Reshaping a minibinder for a Paenibacillus ESAT-6-like protein

The target is an ESAT-6-like protein from an unclassified Paenibacillus.

Target sequence: MATSSEVYDAANQLDRIAGRLQQEADAFNRKRGSIVSAVKDLGDMSVDNDWSKAYSSMRSLVSELNKAVQNARRYGDQLLSQEQAQRRQRA

Starting minibinder sequence: MSDSKKVASALADIAAIALRGIPLNKEARKHLKKILKKFKKFFKKKGDKKNLKKAEKVIDILSNDNSDKKKISKKKKILEIFDDDIDLL

Modelled complex:
């Protein structure tokens, strides 16, 4: 069974992962215009649509990860309350 | 920056996303793979074998990333994600 501290550490690491994905997704999306222009000679214009959809999908994942962080922190709060109640019982 | 350098730089960005071990959703992986297939065509036309091979490797990574993590509840998946070596090294 995990301690509250372990759960908080896991939630904080996940929060860092979500922030990193958001930063990288945003950096990816900033290149959209230059890449669409650079590959235009191929005669296939679908790259712009796929770029937009990839970005939107990654931003949706960031939102899901942020919700998972919130849920993990709520679980950690529950564990902390239990741990504190156990300490009071032993006093 | 030349068109080839621009596309190579974007390939590196996609590779960083793919190599983080973050469980990308199916739609993100699908559309990133479609973009990479266009990069393959671009590099093939330019004769850039090095970046062509890199694009192929990133497609393979995106193709294999999903199934093990979807078997697990979101809470358990959070804990297991932290067991992955997610810092891009």
């Amino acid at each position: 069974m995990a301690t509250s501290s372990e759960v908080y550490d896991a939630a904080n690491q996940l929060d860092r992962i979500a922030g990193r994905l958001q930063q990288e997704a945003d950096a990816f999306n900033r290149k959209r215009g230059s890449i669409v222009s650079a590959v235009k000679d191929l005669g296939d214009m679908s790259v712009d649509n796929d770029w937009s959809k990839a970005y939107s999908s990654m931003r949706s994942l960031v939102s899901e990860l942020n919700k998972a962080v919130q849920n993990a922190r709520r679980y950690g709060d529950q564990l902390l309350s239990q741990e504190q109640a156990q300490r009071r019982q032993r006093a | 920056m030349s068109d080839s350098k621009k596309v190579a730089s974007a390939l590196a960005d996609i590779a960083a996303i793919a190599l983080r071990g973050i469980p990308l959703n199916k739609e993100a992986r699908k559309h990133l793979k479609k973009i990479l297939k266009k990069f393959k065509k671009f590099f093939k036309k330019k004769g850039d074998k090095k970046n062509l091979k890199k694009a192929e490797k990133v497609i393979d990574i995106l193709s294999n990333d999903n199934s093990d993590k979807k078997k697990i509840s979101k809470k358990k998946k959070i804990l297991e994600i932290f067991d992955d070596d997610i810092d891009l090294l």

All structures and binding outcomes here are computed predictions, and none has been checked by experiment.

What happens when the starting binder takes L24->G, H31->F and I86->F? Predicted binding is greatly reduced. Binder H31 hydrogen-bonds to target D50, which phenylalanine cannot do, and the new ring reaches target F28, V47 and W51 with the binder in a different pose. The backbone of G24 bonds to target E24, while position 86 has no lasting partner. The lost histidine bond and a more flexible loop may both contribute.

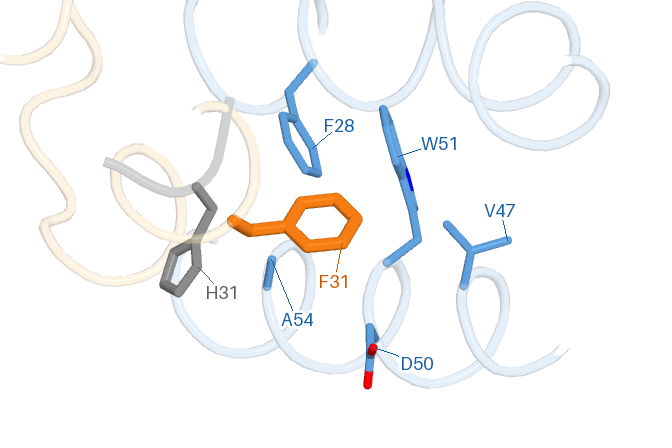
H31->F near target F28, D50 and W51, with the old binder laid onto the new pose; close-ups show old side chains in gray, new ones in orange and target residues in blue. The close-ups each come from a single predicted structure, whose polar contacts are dashed; the description keeps to bonds found in a majority of the models.

How does the starting design respond to P23->F, K75->W and D87->E? Predicted binding is essentially unchanged, so the mutant is set aside. Both new rings rest on target I17, and W75 also meets target L14, while position 87 stays off the interface. Binder I22 loses target L21, which may offset the added packing.

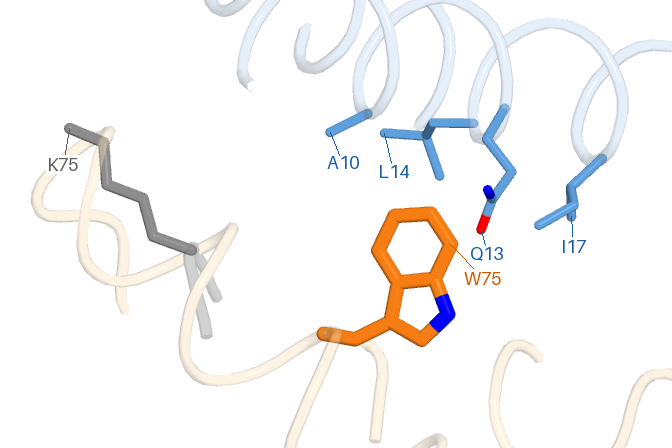
K75->W near target L14 and I17, with the old binder laid onto the new pose.

What about A16->V, F39->Y and L79->S? They bring a large predicted loss, with no reliable model of the complex. Binder F39 normally lies against target I35 and W51, where a hydroxyl could be costly to bury. A16 only grazes target E24, and L79 has no steady target partner, though serine there might weaken the binder's own fold.

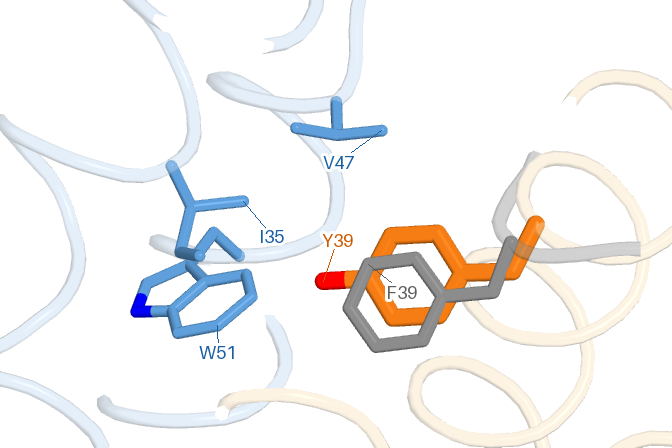
F39->Y beside target I35, V47 and W51.

What do I17->L, R20->F and K34->R do together? They are predicted to stabilize the complex, and this mutant becomes the best design so far. Binder L17 keeps target E24 and M58 and adds F28. The binder's old R20 formed a salt bridge with target E24 but sat close to the target's own R20. Phenylalanine removes both the attraction and the repulsion, and extends to target I17 and L21. Binder R34 gains a salt bridge to target D50. Any of these could explain the gain.

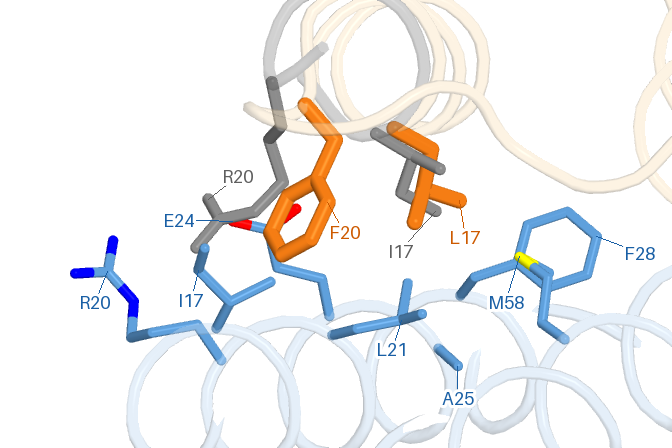
I17->L and R20->F among target R20, L21, E24, F28 and M58.

On that new background, what follows from D13->S, A16->V and I86->L? Predicted binding holds about level, and they are not kept. Serine still touches target K31 without the salt bridge, valine settles against target E24, and position 86 remains unengaged. The bridge appears dispensable, at least in this combination.

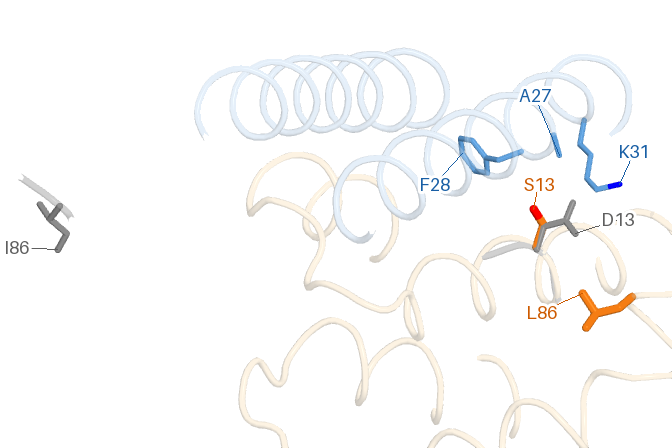
D13->S and I86->L, with target A27, F28 and K31.

How does the best design so far take V7->D, D13->K and F82->Y? These are expected to hurt badly, leaving the binder's placement uncertain. Binder position 13 now has the same charge as its former partner, target K31, and position 7 brings a charge near the nonpolar target I35, A38 and V39. Either seems unfavorable, as might a hydroxyl on binder F82, which lay against target A10 and A72.

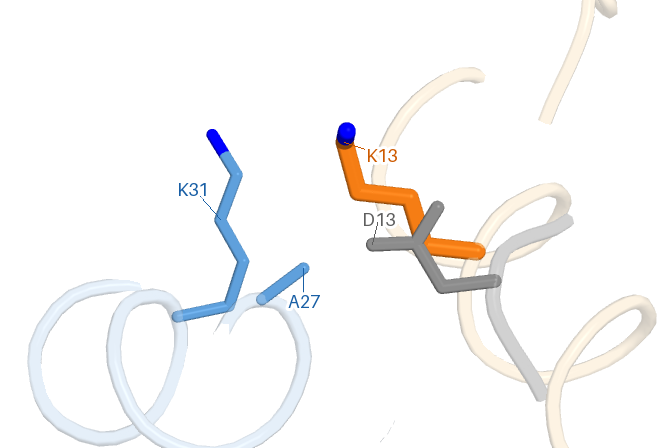
D13->K near target A27 and K31.

Where do L24->Q, K38->V and K40->E lead? The mutant is predicted to bind more weakly. Glutamine gives up the contact that binder L24 made with target M58, plausibly because it is too polar for that spot. Valine loses the salt bridge to target D44 but adds target V39. Position 40 has no steady target contact with either charge.

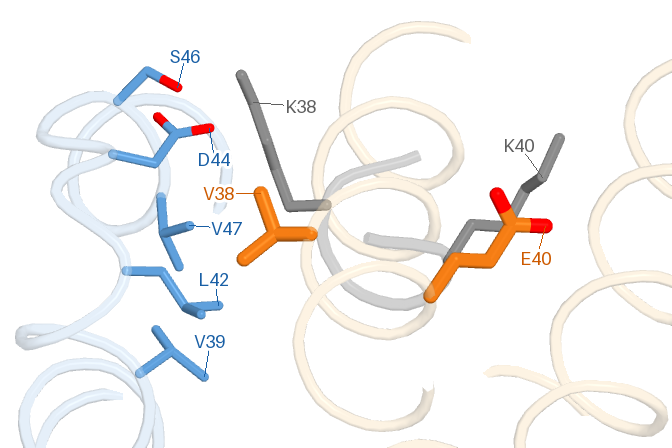
K38->V and K40->E, with target V39, D44 and V47.

What is the effect of D13->E, I35->L and D85->P? Predicted binding is reduced. Binder E13 loses the salt bridge to target K31 and approaches the like charge of target E24. Binder L35 trades target D50 for V47, and proline drops a hydrogen bond to target Y75. Even replacements that preserve chemistry can change which neighbors a side chain reaches.

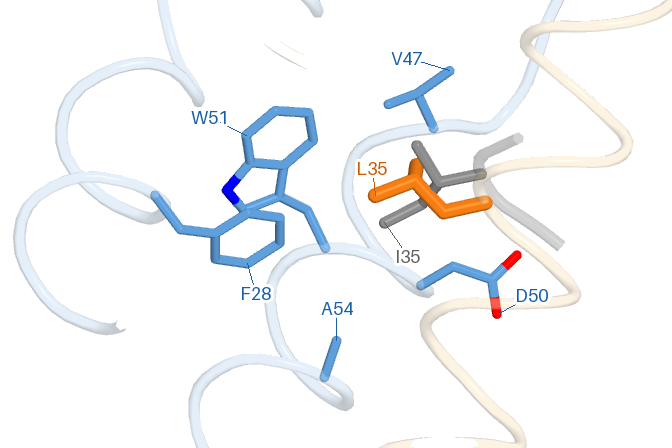
I35->L among target F28, V47, D50 and W51.

And D13->K, A16->L and R34->K? The result is a predicted loss. The lysines still touch target K31 and D50, respectively, but neither forms a salt bridge, and leucine finds no lasting partner. Poorer charge pairing is a likely cause, although the binder's tail also lets go of target Y75.

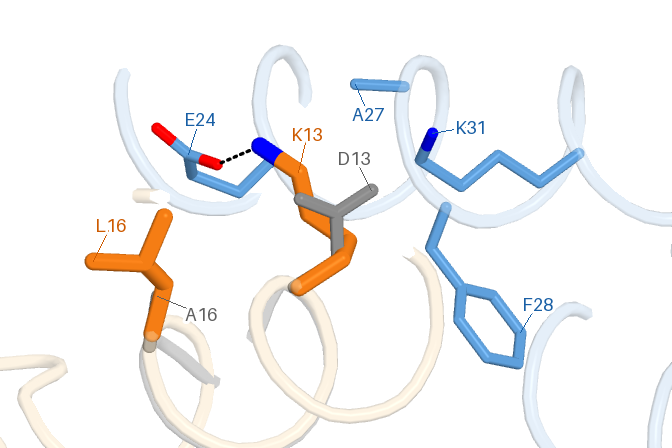
D13->K and A16->L near target E24, F28 and K31.

How does a mutant with R34->K, I35->R and I81->Y fare? Predicted binding is sharply reduced, and no convincing arrangement emerges. Binder I35 sat against target F28 and W51, a hydrophobic site that probably accommodates a long, charged arginine poorly. The mutant also removes the arginine that bridged to target D50, while binder I81 had only brushed the target.

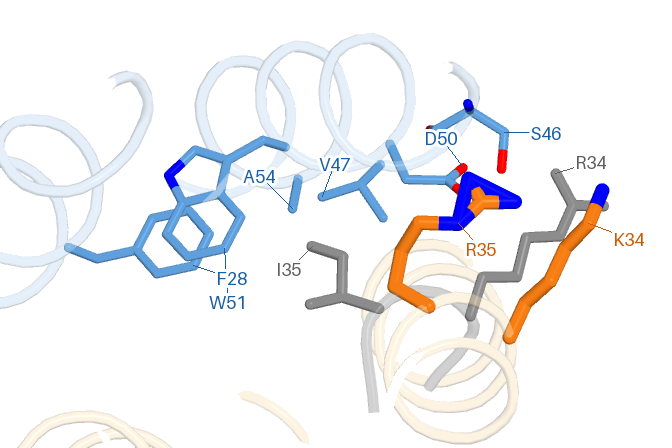
I35->R and R34->K near target F28, D50 and W51, with the mutant laid onto the earlier design's pose.

What comes of P23->I, N25->P and K38->V? This mutant is predicted to bind more tightly and becomes the best design so far. In the binder's loop, I23 reaches target I17, and P25 exchanges a hydrogen bond to the backbone of target S57 for contact with target L61. Binder V38 again swaps its salt bridge for target V39. Nonpolar packing seems to suit these sites. Since K38->V also appeared in a losing mutant, the accompanying replacements evidently matter.

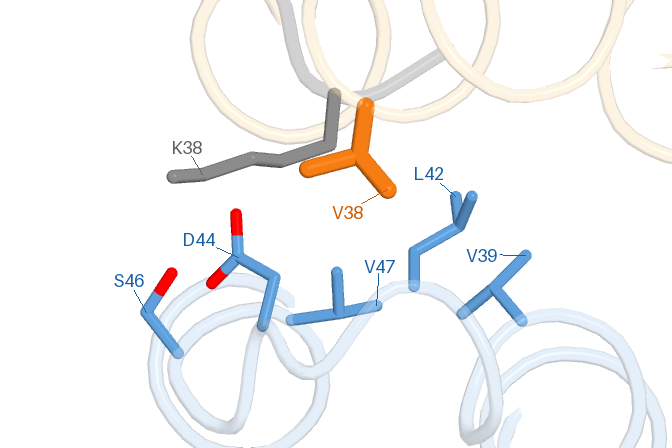
K38->V beside target V39, D44 and V47.

With those carried forward, what do I14->A, L17->Y and K41->Q do? They are predicted to destabilize the complex severely, and the binder has no dependable pose. Binder I14 and L17 both leaned on target F28, so alanine may leave a gap where tyrosine crowds the neighboring space. Binder K41 had only skimmed target L42 and D44.

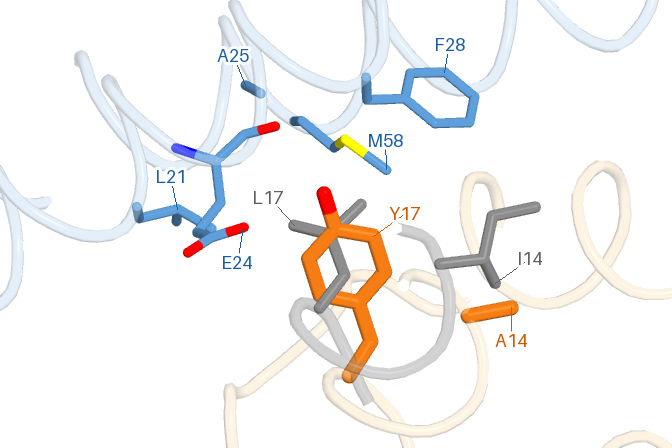
L17->Y and I14->A near target E24, F28 and M58.

What if the replacements are L17->R, E27->H and F39->Y? The predicted loss is large, with no trustworthy structure to inspect. Arginine puts a charge where leucine met target F28 and M58, and histidine replaces a residue that touched target S57. F39->Y has now appeared in two severe losses, which casts suspicion on the hydroxyl without isolating it.

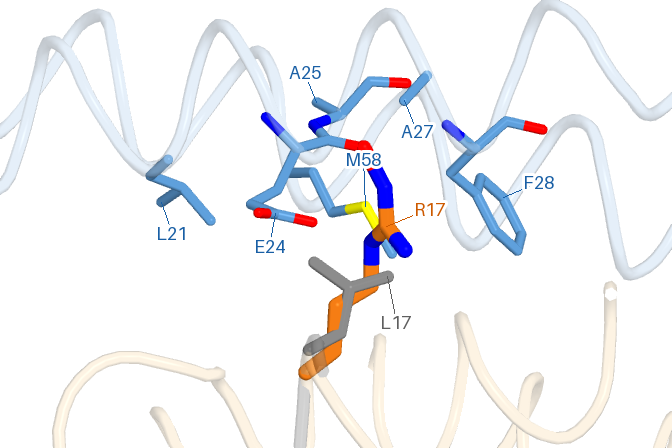
L17->R near target E24, F28 and M58.

How do I14->W, F20->Y and R34->K play out? The mutant is predicted to bind far more weakly. Tryptophan reaches target W51 as well as F28, but binder L17 loses target F28 and M58, Y20 has no steady contact, and the bridge to target D50 disappears. The bulky tryptophan may be wedging the first helix away.

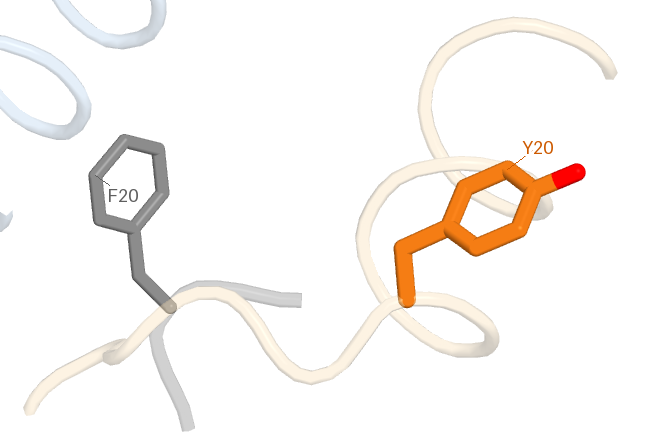
F20->Y, with the old binder laid onto the new pose and no target residue close enough to draw.

What happens with D13->L, L17->I and F42->Y? Predicted binding barely moves, and the best design so far stays. Binder L13 replaces the salt bridge with packing along target A27, F28 and K31, isoleucine keeps the partners leucine had, and Y42 meets target V39 and L42. Losses elsewhere, including binder L24 leaving target M58, may cancel any benefit.

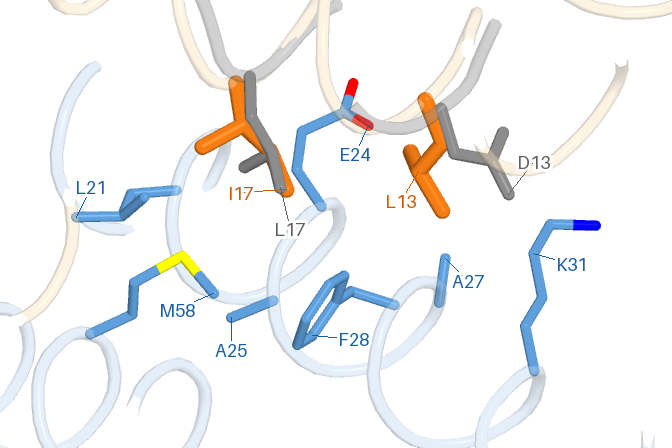
L17->I and D13->L among target A27, F28, K31 and M58.

What do K6->Q, L24->F and K41->R bring? A large predicted loss, which the contacts do not readily explain. Binder F24 adds target L21 and L61 to M58, R41 forms a salt bridge with target D44, and position 6 remains marginal. Binder I23 shifts from target I17 to L61. New contacts alone do not guarantee a better prediction.

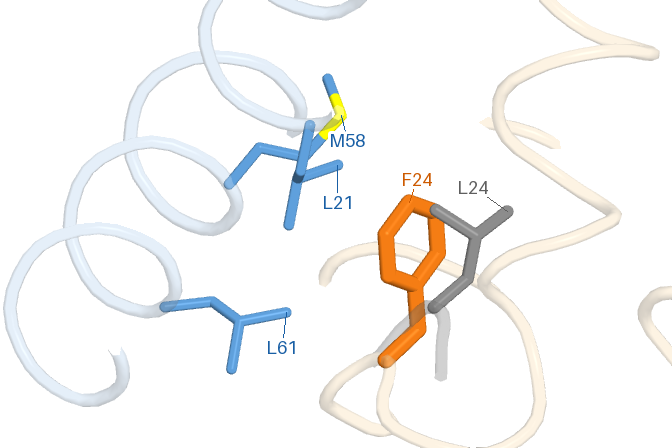
L24->F beside target L21, M58 and L61.

How about V7->E, A16->N and E27->L? They are expected to hurt. Binder E7 presses against target I35, N16 meets target E24, and L27 retains target S57. Nearby, binder D3 loses target A38. As with the earlier aspartate, a charge at position 7 may be a poor match for this nonpolar patch.

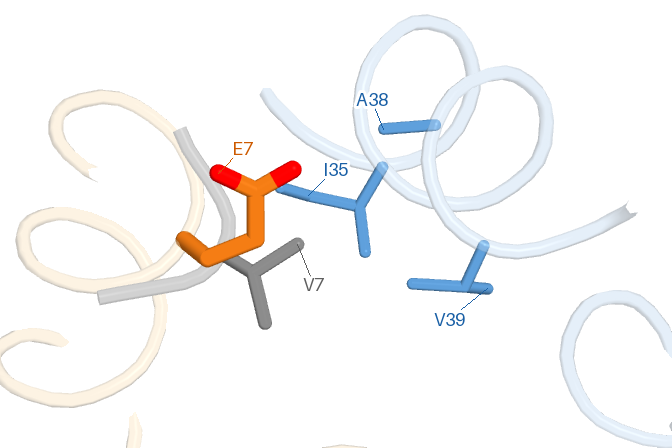
V7->E near target I35, A38 and V39.

What results from L17->I, F20->A and I35->L? Predicted binding is reduced. Alanine hardly reaches target R20, whereas phenylalanine covered target R20, L21 and E24. Binder position 17 keeps its partners and position 35 adds target V47, so the missing ring is the most visible cost, though perhaps not the only one.

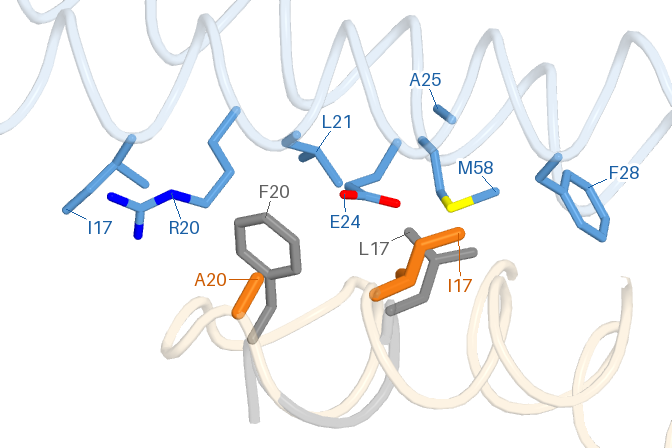
L17->I and F20->A among target R20, L21, E24 and F28.

How does the design handle P25->S, I35->L and K45->E? They are predicted to destabilize the complex. Serine leaves target L61 for a hydrogen bond to target S57, leucine again adds target V47, and position 45 stays peripheral. Every mutant containing I35->L has lost ground, suggesting that isoleucine's shape fits better, although that replacement is never tested alone.

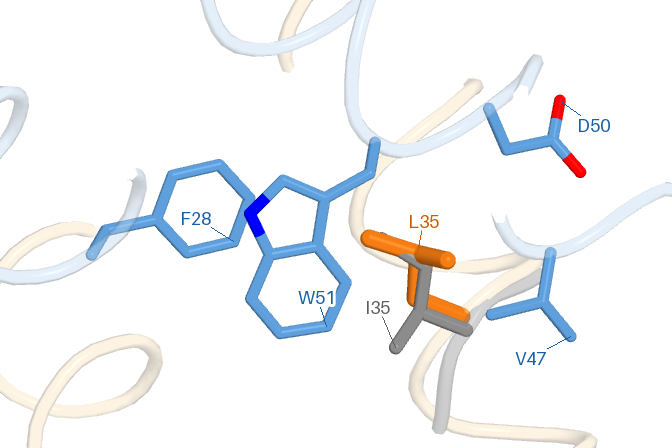
I35->L beside target F28, V47, D50 and W51.

The best design overall carries I17->L, R20->F, P23->I, N25->P, K34->R and K38->V, and is predicted to bind more tightly than the starting binder.

Its sequence is: MSDSKKVASALADIAALALFGIILPKEARKHLKRILKVFKKFFKKKGDKKNLKKAEKVIDILSNDNSDKKKISKKKKILEIFDDDIDLL

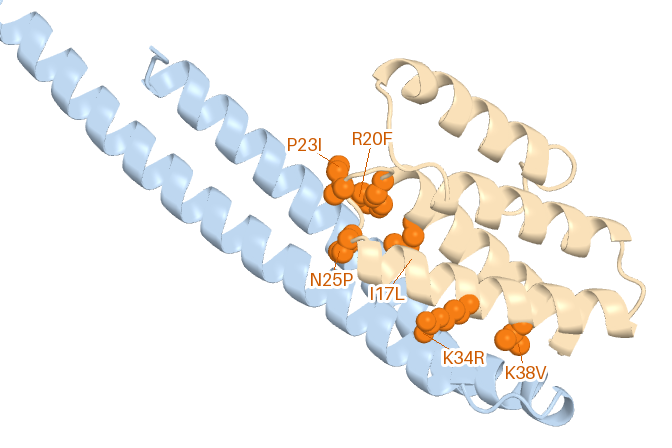
The final complex, with the target in pale blue, the binder in pale orange and side chains that differ from the start as orange spheres.

What does this target want from a binder? Because the replacements came in groups, the preferences at single positions are inferences. The predictions favor a hydrophobic center, with binder I14, L17, L32, I35 and F39 covering target F28, I35, W51 and M58. Medium aliphatic side chains suit binder positions 14, 17 and 35, and phenylalanine suits 20 and 39. In the loop, nonpolar I23, L24 and P25 meet target I17, M58 and L61, while binder V38 rests on target V39 and V47.

Around that center, the predictions favor binder H31 and R34 pairing with target D50. Binder position 13, facing target K31, appears to accept aspartate, serine or leucine, whereas mutants with lysine or glutamate there fare worse. They also argue against charges at binder positions 7, 17 and 35, tyrosine at 20 or 39, large size changes at 14, and replacing L24 with something tiny, polar or aromatic.